The target is the nitrous oxide reductase accessory protein NosL from Campylobacterota.

Target sequence: MKKTILSLLLCSGIGIAGTSFNTKVLLLDQNASDPVYQLPLKKYEKWLCEAELKNKKKVQFVSVKAMMQAYQHQEYFIKHHLLPTGIKTMYVQDFISGQRVDATKAVYVFGSRVNGPHGDDLIPFVSEENAKLFMMKHGGTKILPFSKLSKGLIRYLDM

Starting nanobody, numbered sequentially like the target: QVQLQESGGGLVQAGGSLRLSCAASGTISSNYNMGWYRQAPGKERELVASITATGFPKYADSVKGRFTISRDNAKNTVYLQMNSLKPEDTAVYYCAVFTYELDSGDKLTIYWGQGTQVTVSS

Modelled complex:
């Protein structure tokens, strides 16, 4: 059976027995660098985040912290030609499974022993269950919703 | 509630080395970052290096390859090894501790040392 059938079912949302699977993943741009820290994306594939811009183009980031810096300071990044236009939608990938998820629906581990591409960072998951599994191995002090990813937190992580 | 005690500054000839130390004491959360800033006469205070609780270092471009930051978590102490010193490294060096409290309304707090003078003669 060809892998194409599975891809079509997942992309179209068609599920077997009335269920659907979201197996979409982020596709790494092998030659791009992050516009926030100027770090190569391919070195940090597990950390990959992506924004869809208002002009429907995509920009990729080395981590949650990188994407949140751009999102929270969009006017600065646009003024300085680091983003062509504003961000419409943001995606992260579950750090265990690699599943793509809307950043506003993910949960984030803060305070783990794992260092990100540019130091302290947030680690995204599709569910609290996956976050707790990660924390058993790597620590962490809190599981945060997207609404708690404040400018103050992002600044602290980048100090 | 956090007190910082810096040591290791002084006068050194260009090309020489110094090692700065800073011990933190008082009521400190379990997760905190540490760093070194410097302020030269007539200039703004700037980051030199920082290090996370797990030992991830960051450096200003002007000191990369010459300075090394490290920490001893058992002693709550941060170190800055400064090699190949240049006259432009002359400044007051300040130790910093960064804390963030989620439960207190996203409070970032920075504690500063009193500073230690580093003077590099040509």
């Amino acid at each position: 059976m060809k892998k194409t059938i599975l891809s079509l079912l997942l992309c179209s949302g068609i599920g077997i027995a009335g269920t659907s699977f979201n197996t979409k993943v982020l596709l790494l741009d092998q030659n791009a660098s992050d516009p926030v820290y100027q770090l190569p994306l391919k070195k940090y594939e597990k950390w990959l985040c992506e924004a869809e811009l208002k002009n429907k183009k995509k920009v990729q980031f080395v981590s949650v912290k990188a994407m949140m810096q751009a999102y929270q300071h969009q006017e600065y990044f646009i003024k300085h030609h680091l983003l062509p236009t504003g961000i419409k939608t943001m995606y992260v990938q579950d750090f265990i499974s690699g599943q793509r998820v809307d950043a506003t629906k993910a949960v984030y581990v803060f305070g783990s022993r794992v260092n990100g591409p540019h130091g302290d960072d947030l680690i995204p998951f599709v569910s609290e269950e996956n976050a707790k599994l990660f924390m058993m191995k790597h620590g962490g002090t809190k599981i945060l919703p997207f609404s708690k990813l404040s400018k103050g937190l992002i600044r602290y992580l980048d100090m | 509630q956090v007190q910082l005690q810096e040591s290791g500054g002084g006068l050194v000839q260009a090309g020489g080395s110094l090692r700065l130390s800073c011990a933190a004491s008082g009521t400190i959360s379990s997760n905190y970052n540490m760093g070194w800033y410097r302020q030269a006469p007539g200039k703004e205070r700037e980051l030199v290096a920082s290090i996370t609780a797990t030992g991830f270092p960051k450096y200003a471009d002007s000191v990369k390859g010459r300075f090394t930051i490290s920490r001893d978590n058992a002693k709550n102490t941060v170190y800055l090894q400064m090699n190949s010193l240049k006259p432009e490294d002359t400044a007051v060096y300040y130790c910093a501790v960064f804390t963030y409290e989620l439960d207190s309304g996203d409070k970032l707090t920075i504690y500063w040392g009193q500073g230690t003078q580093v003077t590099v003669s040509s």

All the structures and binding effects described here come from computer prediction, not from experiments.

The first variant makes the substitution Y32N in the nanobody's CDR1, where Tyr32 only grazes the target's Tyr156. Following Y32N, the complex shows essentially unchanged predicted binding, so the starting design remains the parent sequence. Asparagine grazes the same ring, and the binder's Asn31 loses its hydrogen bond to it at little apparent cost.

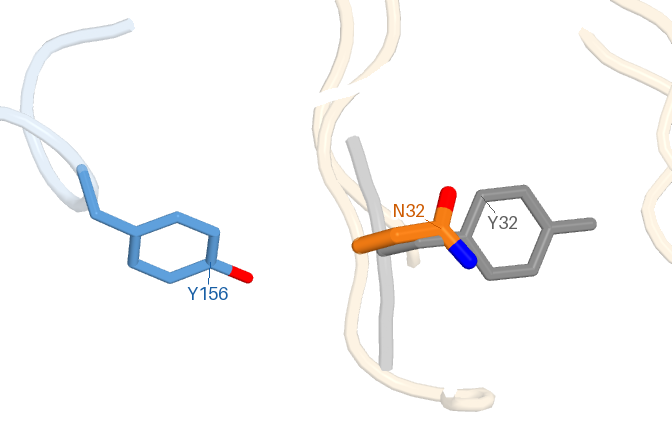
Y32N beside target Tyr156, with the old side chain in gray, the new one in orange and target residues in blue. Only one of the repeated predictions is pictured each time, with dashes for its possible hydrogen bonds; the text counts only contacts that most of the models share.

In CDR2, Thr54 rests against target Arg113 and hydrogen-bonds to Asn115, while Leu102 in CDR3 lies on target Phe110, Lys142 and Leu144. As a result of T54S/L102N, predicted affinity decreases. Ser54 hydrogen-bonds to Asn115 and Asp120, and Asn102 to Lys142, but both positions lose their packing. The new bonds probably cannot repay that loss, though either substitution could be responsible.

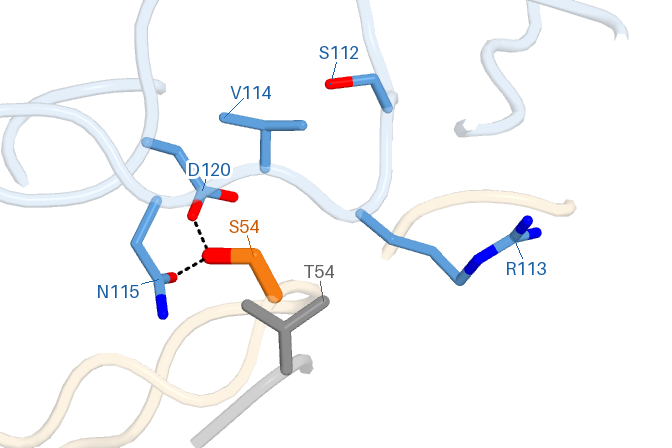
T54S with target Ser112, Arg113, Val114, Asn115 and Asp120.

N33K alters a CDR1 residue that leans on target Tyr156. It renders the binder more potent at binding NosL in the model, and joins the parent sequence. Lys33 forms a salt bridge with target Asp120 and hydrogen-bonds to the backbone of Tyr156, Leu157 and Met159. A long side chain with a positive tip seems well suited to reaching both the acid and the carbonyl oxygens at the end of the target's last helix.

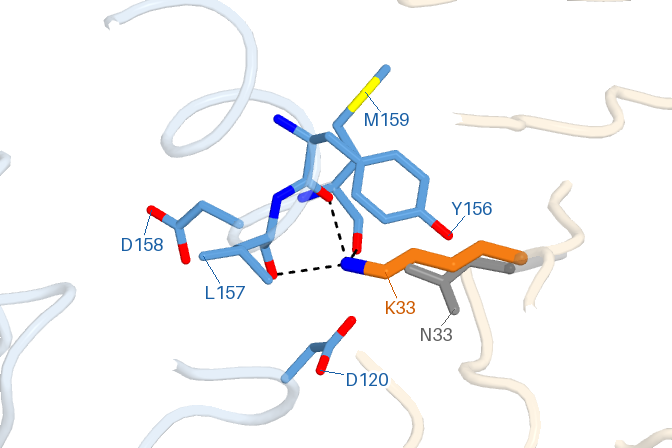
N33K with target Asp120, Tyr156, Leu157, Asp158 and Met159.

Ser30, also in CDR1, just brushes target Thr141. Following S30N, modelled binding is about the same, and the parent sequence stands. Asn30 finds no lasting partner, suggesting that this position contributes little.

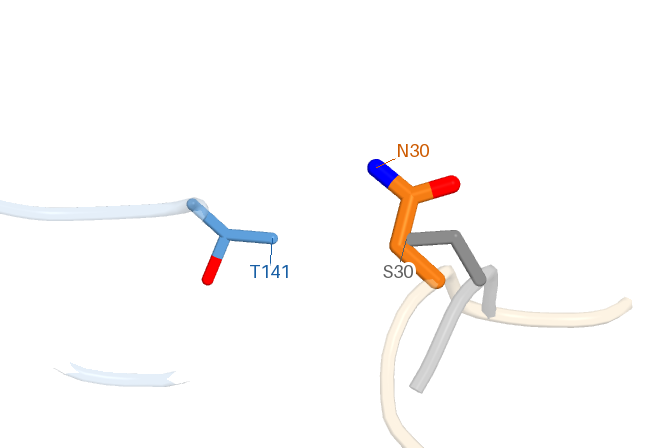
S30N near target Thr141.

Y100R replaces a CDR3 tyrosine that covers target Gly152, Leu153 and Tyr156 and hydrogen-bonds to Ser150 and the Leu153 backbone. As a result, computed affinity falls. Arginine reaches the same helix but makes neither bond, and the binder's Asp106 loses a salt bridge to target Lys148. A flexible, charged chain is probably a poor stand-in for a flat ring on this nonpolar surface.

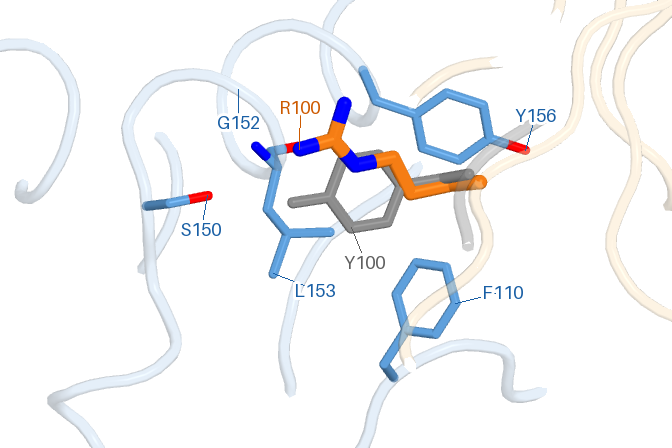
Y100R with target Phe110, Ser150, Gly152, Leu153 and Tyr156.

T54L changes the CDR2 threonine that touches target Arg113 and Asn115, this time on its own. The substitution renders the binder less potent at binding in the prediction. Leucine still meets Arg113 but cannot hydrogen-bond to Asn115, and the binder's Phe56 slips off target His118 and Gly119. The extra bulk may disturb how CDR2 sits against this loop.

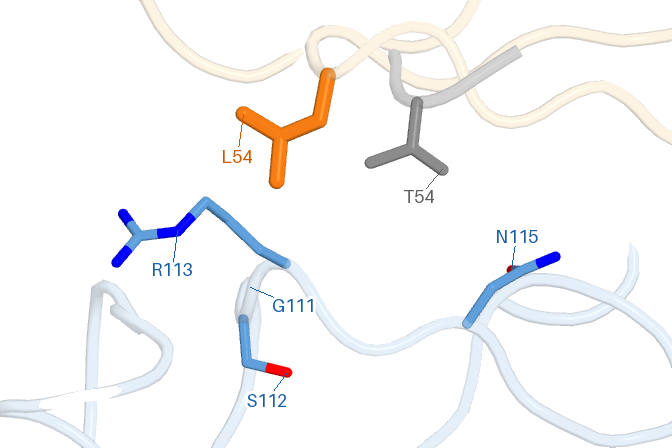
T54L with target Gly111, Ser112, Arg113 and Asn115.

Y100F removes the hydroxyl from the CDR3 tyrosine that bonds to target Ser150 and lies along the adjoining helix. Following Y100F, the complex shows much the same predicted binding, and the parent keeps tyrosine. Phenylalanine gives up the hydrogen bonds yet still covers Gly152, Leu153 and Tyr156. Set beside the arginine variant, this suggests that the ring matters more than the hydroxyl.

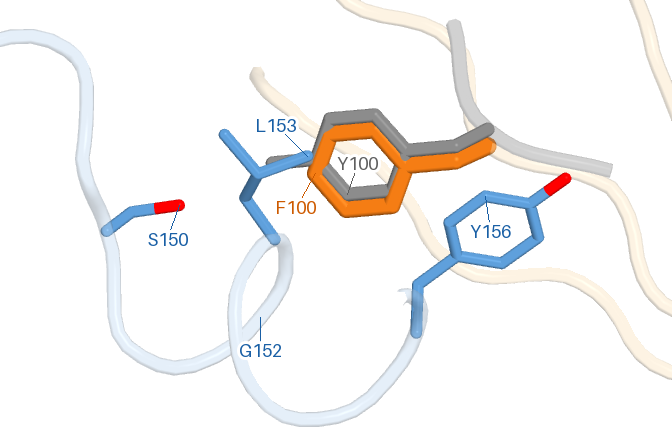
Y100F with target Ser150, Gly152, Leu153 and Tyr156.

Phe56 in CDR2 sits against target Asn115, His118 and Gly119. With F56Y, expected affinity holds, and the parent sequence is retained. Tyrosine keeps those contacts and adds a hydrogen bond to the backbone of target Pro117, perhaps gaining little over the water it displaces.

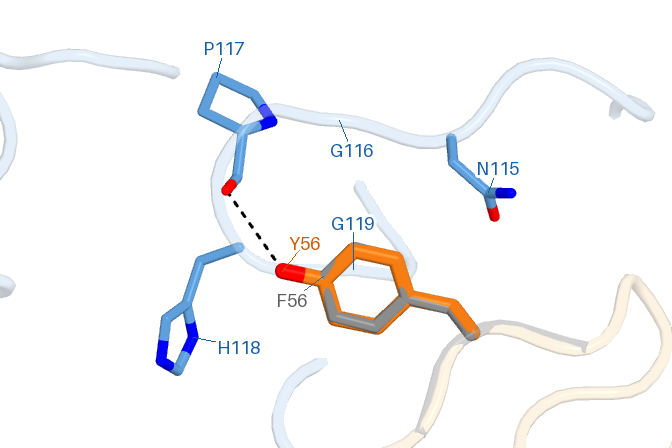
F56Y with the target loop from Asn115 to Gly119.

D103N neutralizes a CDR3 aspartate that forms a salt bridge with target Lys142. It leaves the binder neither more nor less potent in the model, and is not adopted. The bridge disappears and Asn103 merely skims target Lys148, so this charge pair appears dispensable.

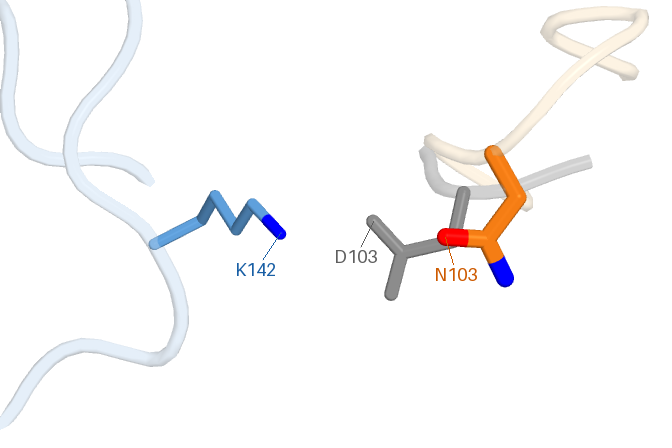
D103N near target Lys142.

F56N swaps the CDR2 ring lying on target Asn115, His118 and Gly119 for a small amide. Following F56N, the complex shows improved predicted binding, and the substitution joins N33K in the parent sequence. Asn56 stays against Asn115 and hydrogen-bonds to the backbone of target Ser112 and Val114. The binder's Thr54 also trades its bond with Asn115 for one to the Ser112 backbone. A compact polar group can apparently pair with backbone atoms that neither aromatic residue engaged.

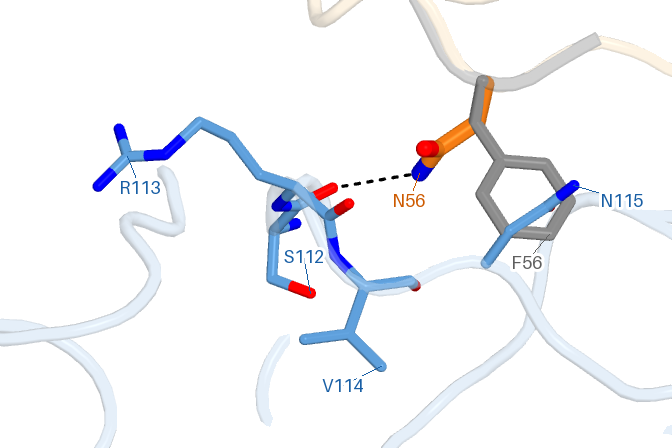
F56N, with the old binder laid onto the new pose, beside target Ser112, Arg113, Val114 and Asn115.

K33W replaces the CDR1 lysine that links target Asp120 to the backbone around Leu157. As a result, predicted affinity drops sharply. The model cannot place this variant reliably, so its contacts are unknown. Tryptophan lacks the positive charge and may also be too bulky for the site.

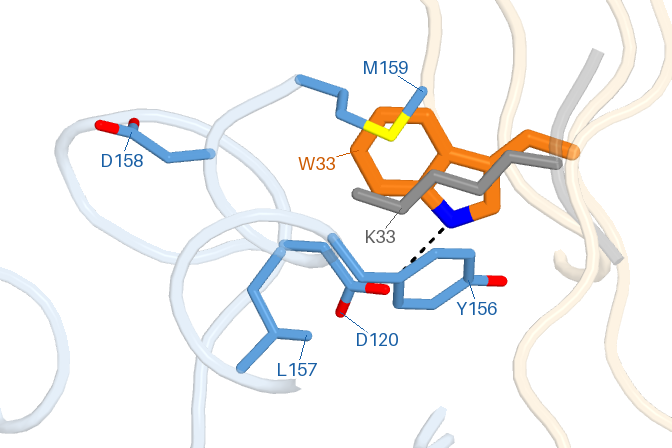
K33W with target Asp120, Tyr156, Leu157, Asp158 and Met159.

T54A/L102F changes both CDR2 and CDR3. Thr54 now touches target Ser112 and Arg113, while Leu102 covers Phe110, Lys142 and Leu144 and bonds through its backbone to Lys148. The pair renders the binder more potent in the prediction, and both substitutions enter the parent sequence. Ala54 keeps only the Arg113 contact, and Phe102 extends the packing to target Leu153, while the binder's Asp103 loses its salt bridge. The ring may fill the hydrophobic patch better, and alanine may give CDR2 room, but their contributions cannot be separated.

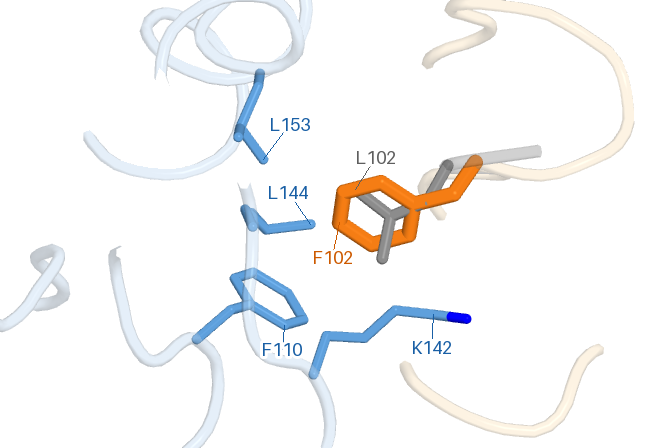
L102F with target Phe110, Lys142, Leu144 and Leu153.

In CDR3, Tyr100 spans target Ser150, Gly152, Leu153 and Tyr156, and Leu108 lies against Arg155, Tyr156 and Met159. Following Y100K/L108K, the complex shows severely impaired modelled binding. Lys100 loses touch with Ser150 and Gly152, and Lys108 brings a positive charge close to Arg155. Both poorer packing and repulsion are plausible causes, and their shares are unknown.

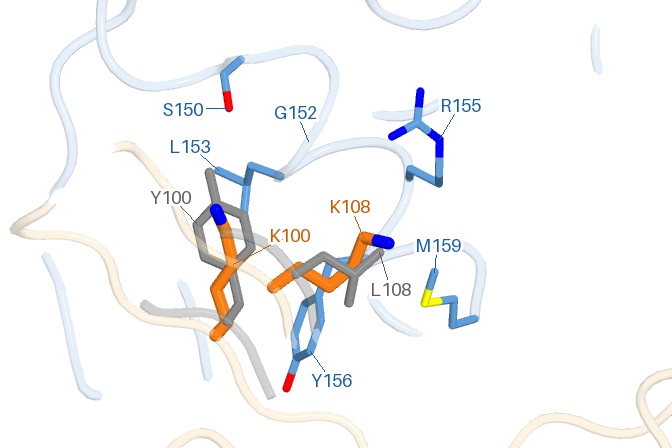
Y100K/L108K with target Ser150, Gly152, Leu153, Arg155, Tyr156 and Met159.

Asn56 in CDR2 currently bonds to the backbone of target Ser112 and contacts Arg113 and Asn115. As a result of N56L, computed affinity decreases. Leucine is similar in size and nestles against Arg113, Val114 and Asn115, but it cannot make the hydrogen bond. Asparagine's advantage therefore seems to involve polarity as well as compactness.

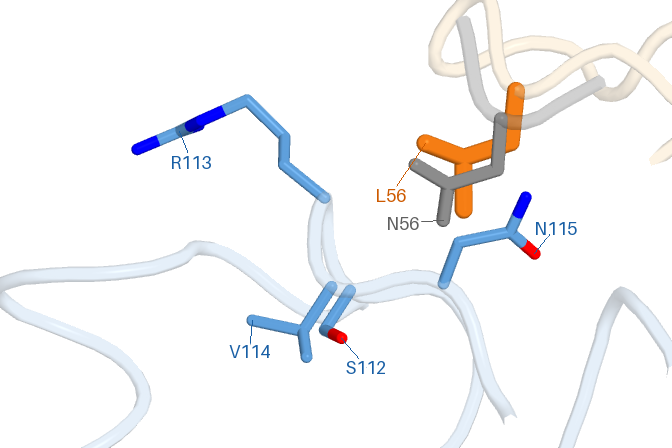
N56L with target Ser112, Arg113, Val114 and Asn115.

Y32L/Y100S replaces the CDR1 tyrosine that grazes target Tyr156 and the CDR3 tyrosine that covers Gly152, Leu153 and Tyr156. Together they render the binder far less potent in the model. Leu32 remains marginal, while Ser100 makes no stable contact and the binder's Phe102 comes off target Leu144. Serine is probably too short to cover the helix.

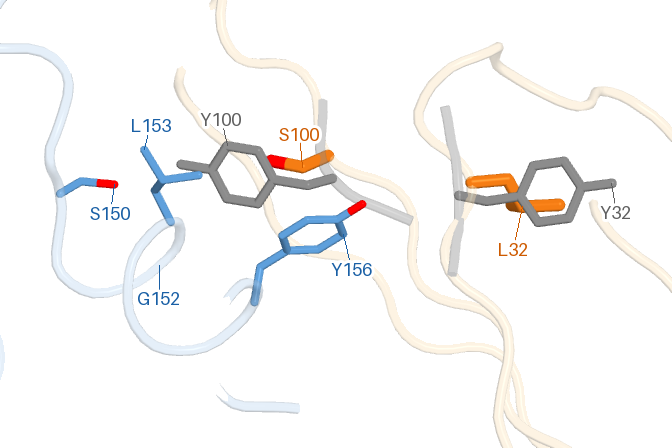
Y32L/Y100S with target Ser150, Gly152, Leu153 and Tyr156.

Y32L alone changes only the CDR1 tyrosine at the edge of target Tyr156. Following this substitution, predicted binding is roughly unchanged, and the parent sequence stays. Leu32 has no persistent contact with the target. Tolerance here points to Y100S as the main source of the preceding loss.

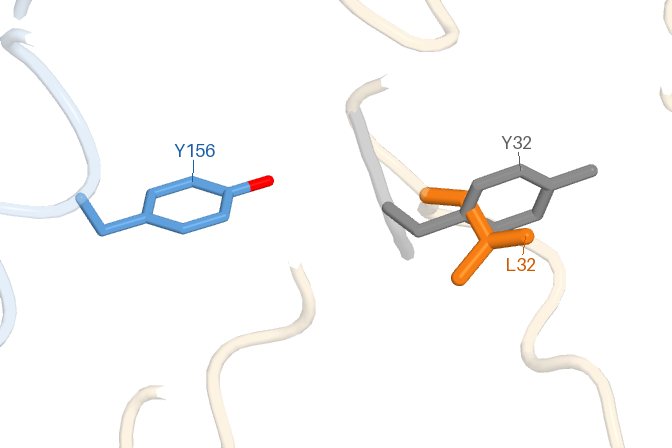
Y32L near target Tyr156.

F98Y/F102K alters two CDR3 rings: Phe98, on target Tyr156 and Met159, and Phe102, on Phe110, Lys142, Leu144 and Leu153. As a result, expected affinity falls steeply. Tyr98 preserves its contacts, whereas Lys102 keeps only Leu144. A charge on the hydrophobic patch is the likelier cause, although neither substitution was tried alone.

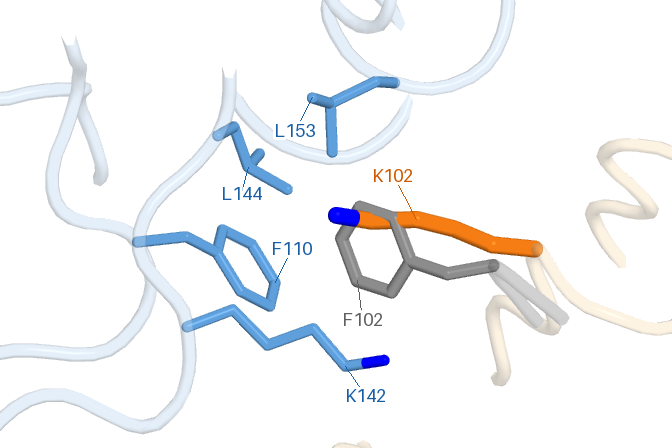
F102K with target Phe110, Lys142, Leu144 and Leu153.

The best design overall carries N33K/T54A/F56N/L102F. It has a confidently modelled interface and is predicted to bind far better than the starting nanobody.

Final sequence: QVQLQESGGGLVQAGGSLRLSCAASGTISSNYKMGWYRQAPGKERELVASITAAGNPKYADSVKGRFTISRDNAKNTVYLQMNSLKPEDTAVYYCAVFTYEFDSGDKLTIYWGQGTQVTVSS

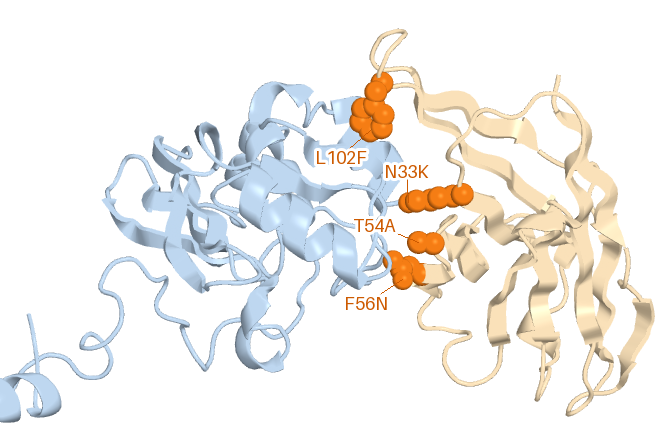
The final complex, with the target in pale blue, the binder in pale orange and side chains that differ from the start as orange spheres.

The predictions favor a binder that combines nonpolar coverage with well-placed polar groups. In CDR3, position 100 calls for an aromatic ring over the target helix at Gly152, Leu153 and Tyr156, with the hydroxyl optional. The best design adds phenylalanine at 102 on the patch around target Phe110 and Leu144, and keeps Phe98 and Leu108 against Tyr156 and Met159. Variants with small polar or positively charged residues at 100, 102 or 108 all fare worse in the model, though most carry a second substitution.

Positive charge is favored at binder position 33, where lysine reaches target Asp120 and nearby backbone carbonyls, and where tryptophan should be avoided. Against the target loop from Ser112 to Asn115, the predictions prefer asparagine at 56 to leucine or an aromatic ring. They also suggest keeping 54 small, with alanine supported only alongside Phe102. Binder positions 30, 32 and 103 appear to matter little, as the substitutions tried there alone leave predicted binding about the same.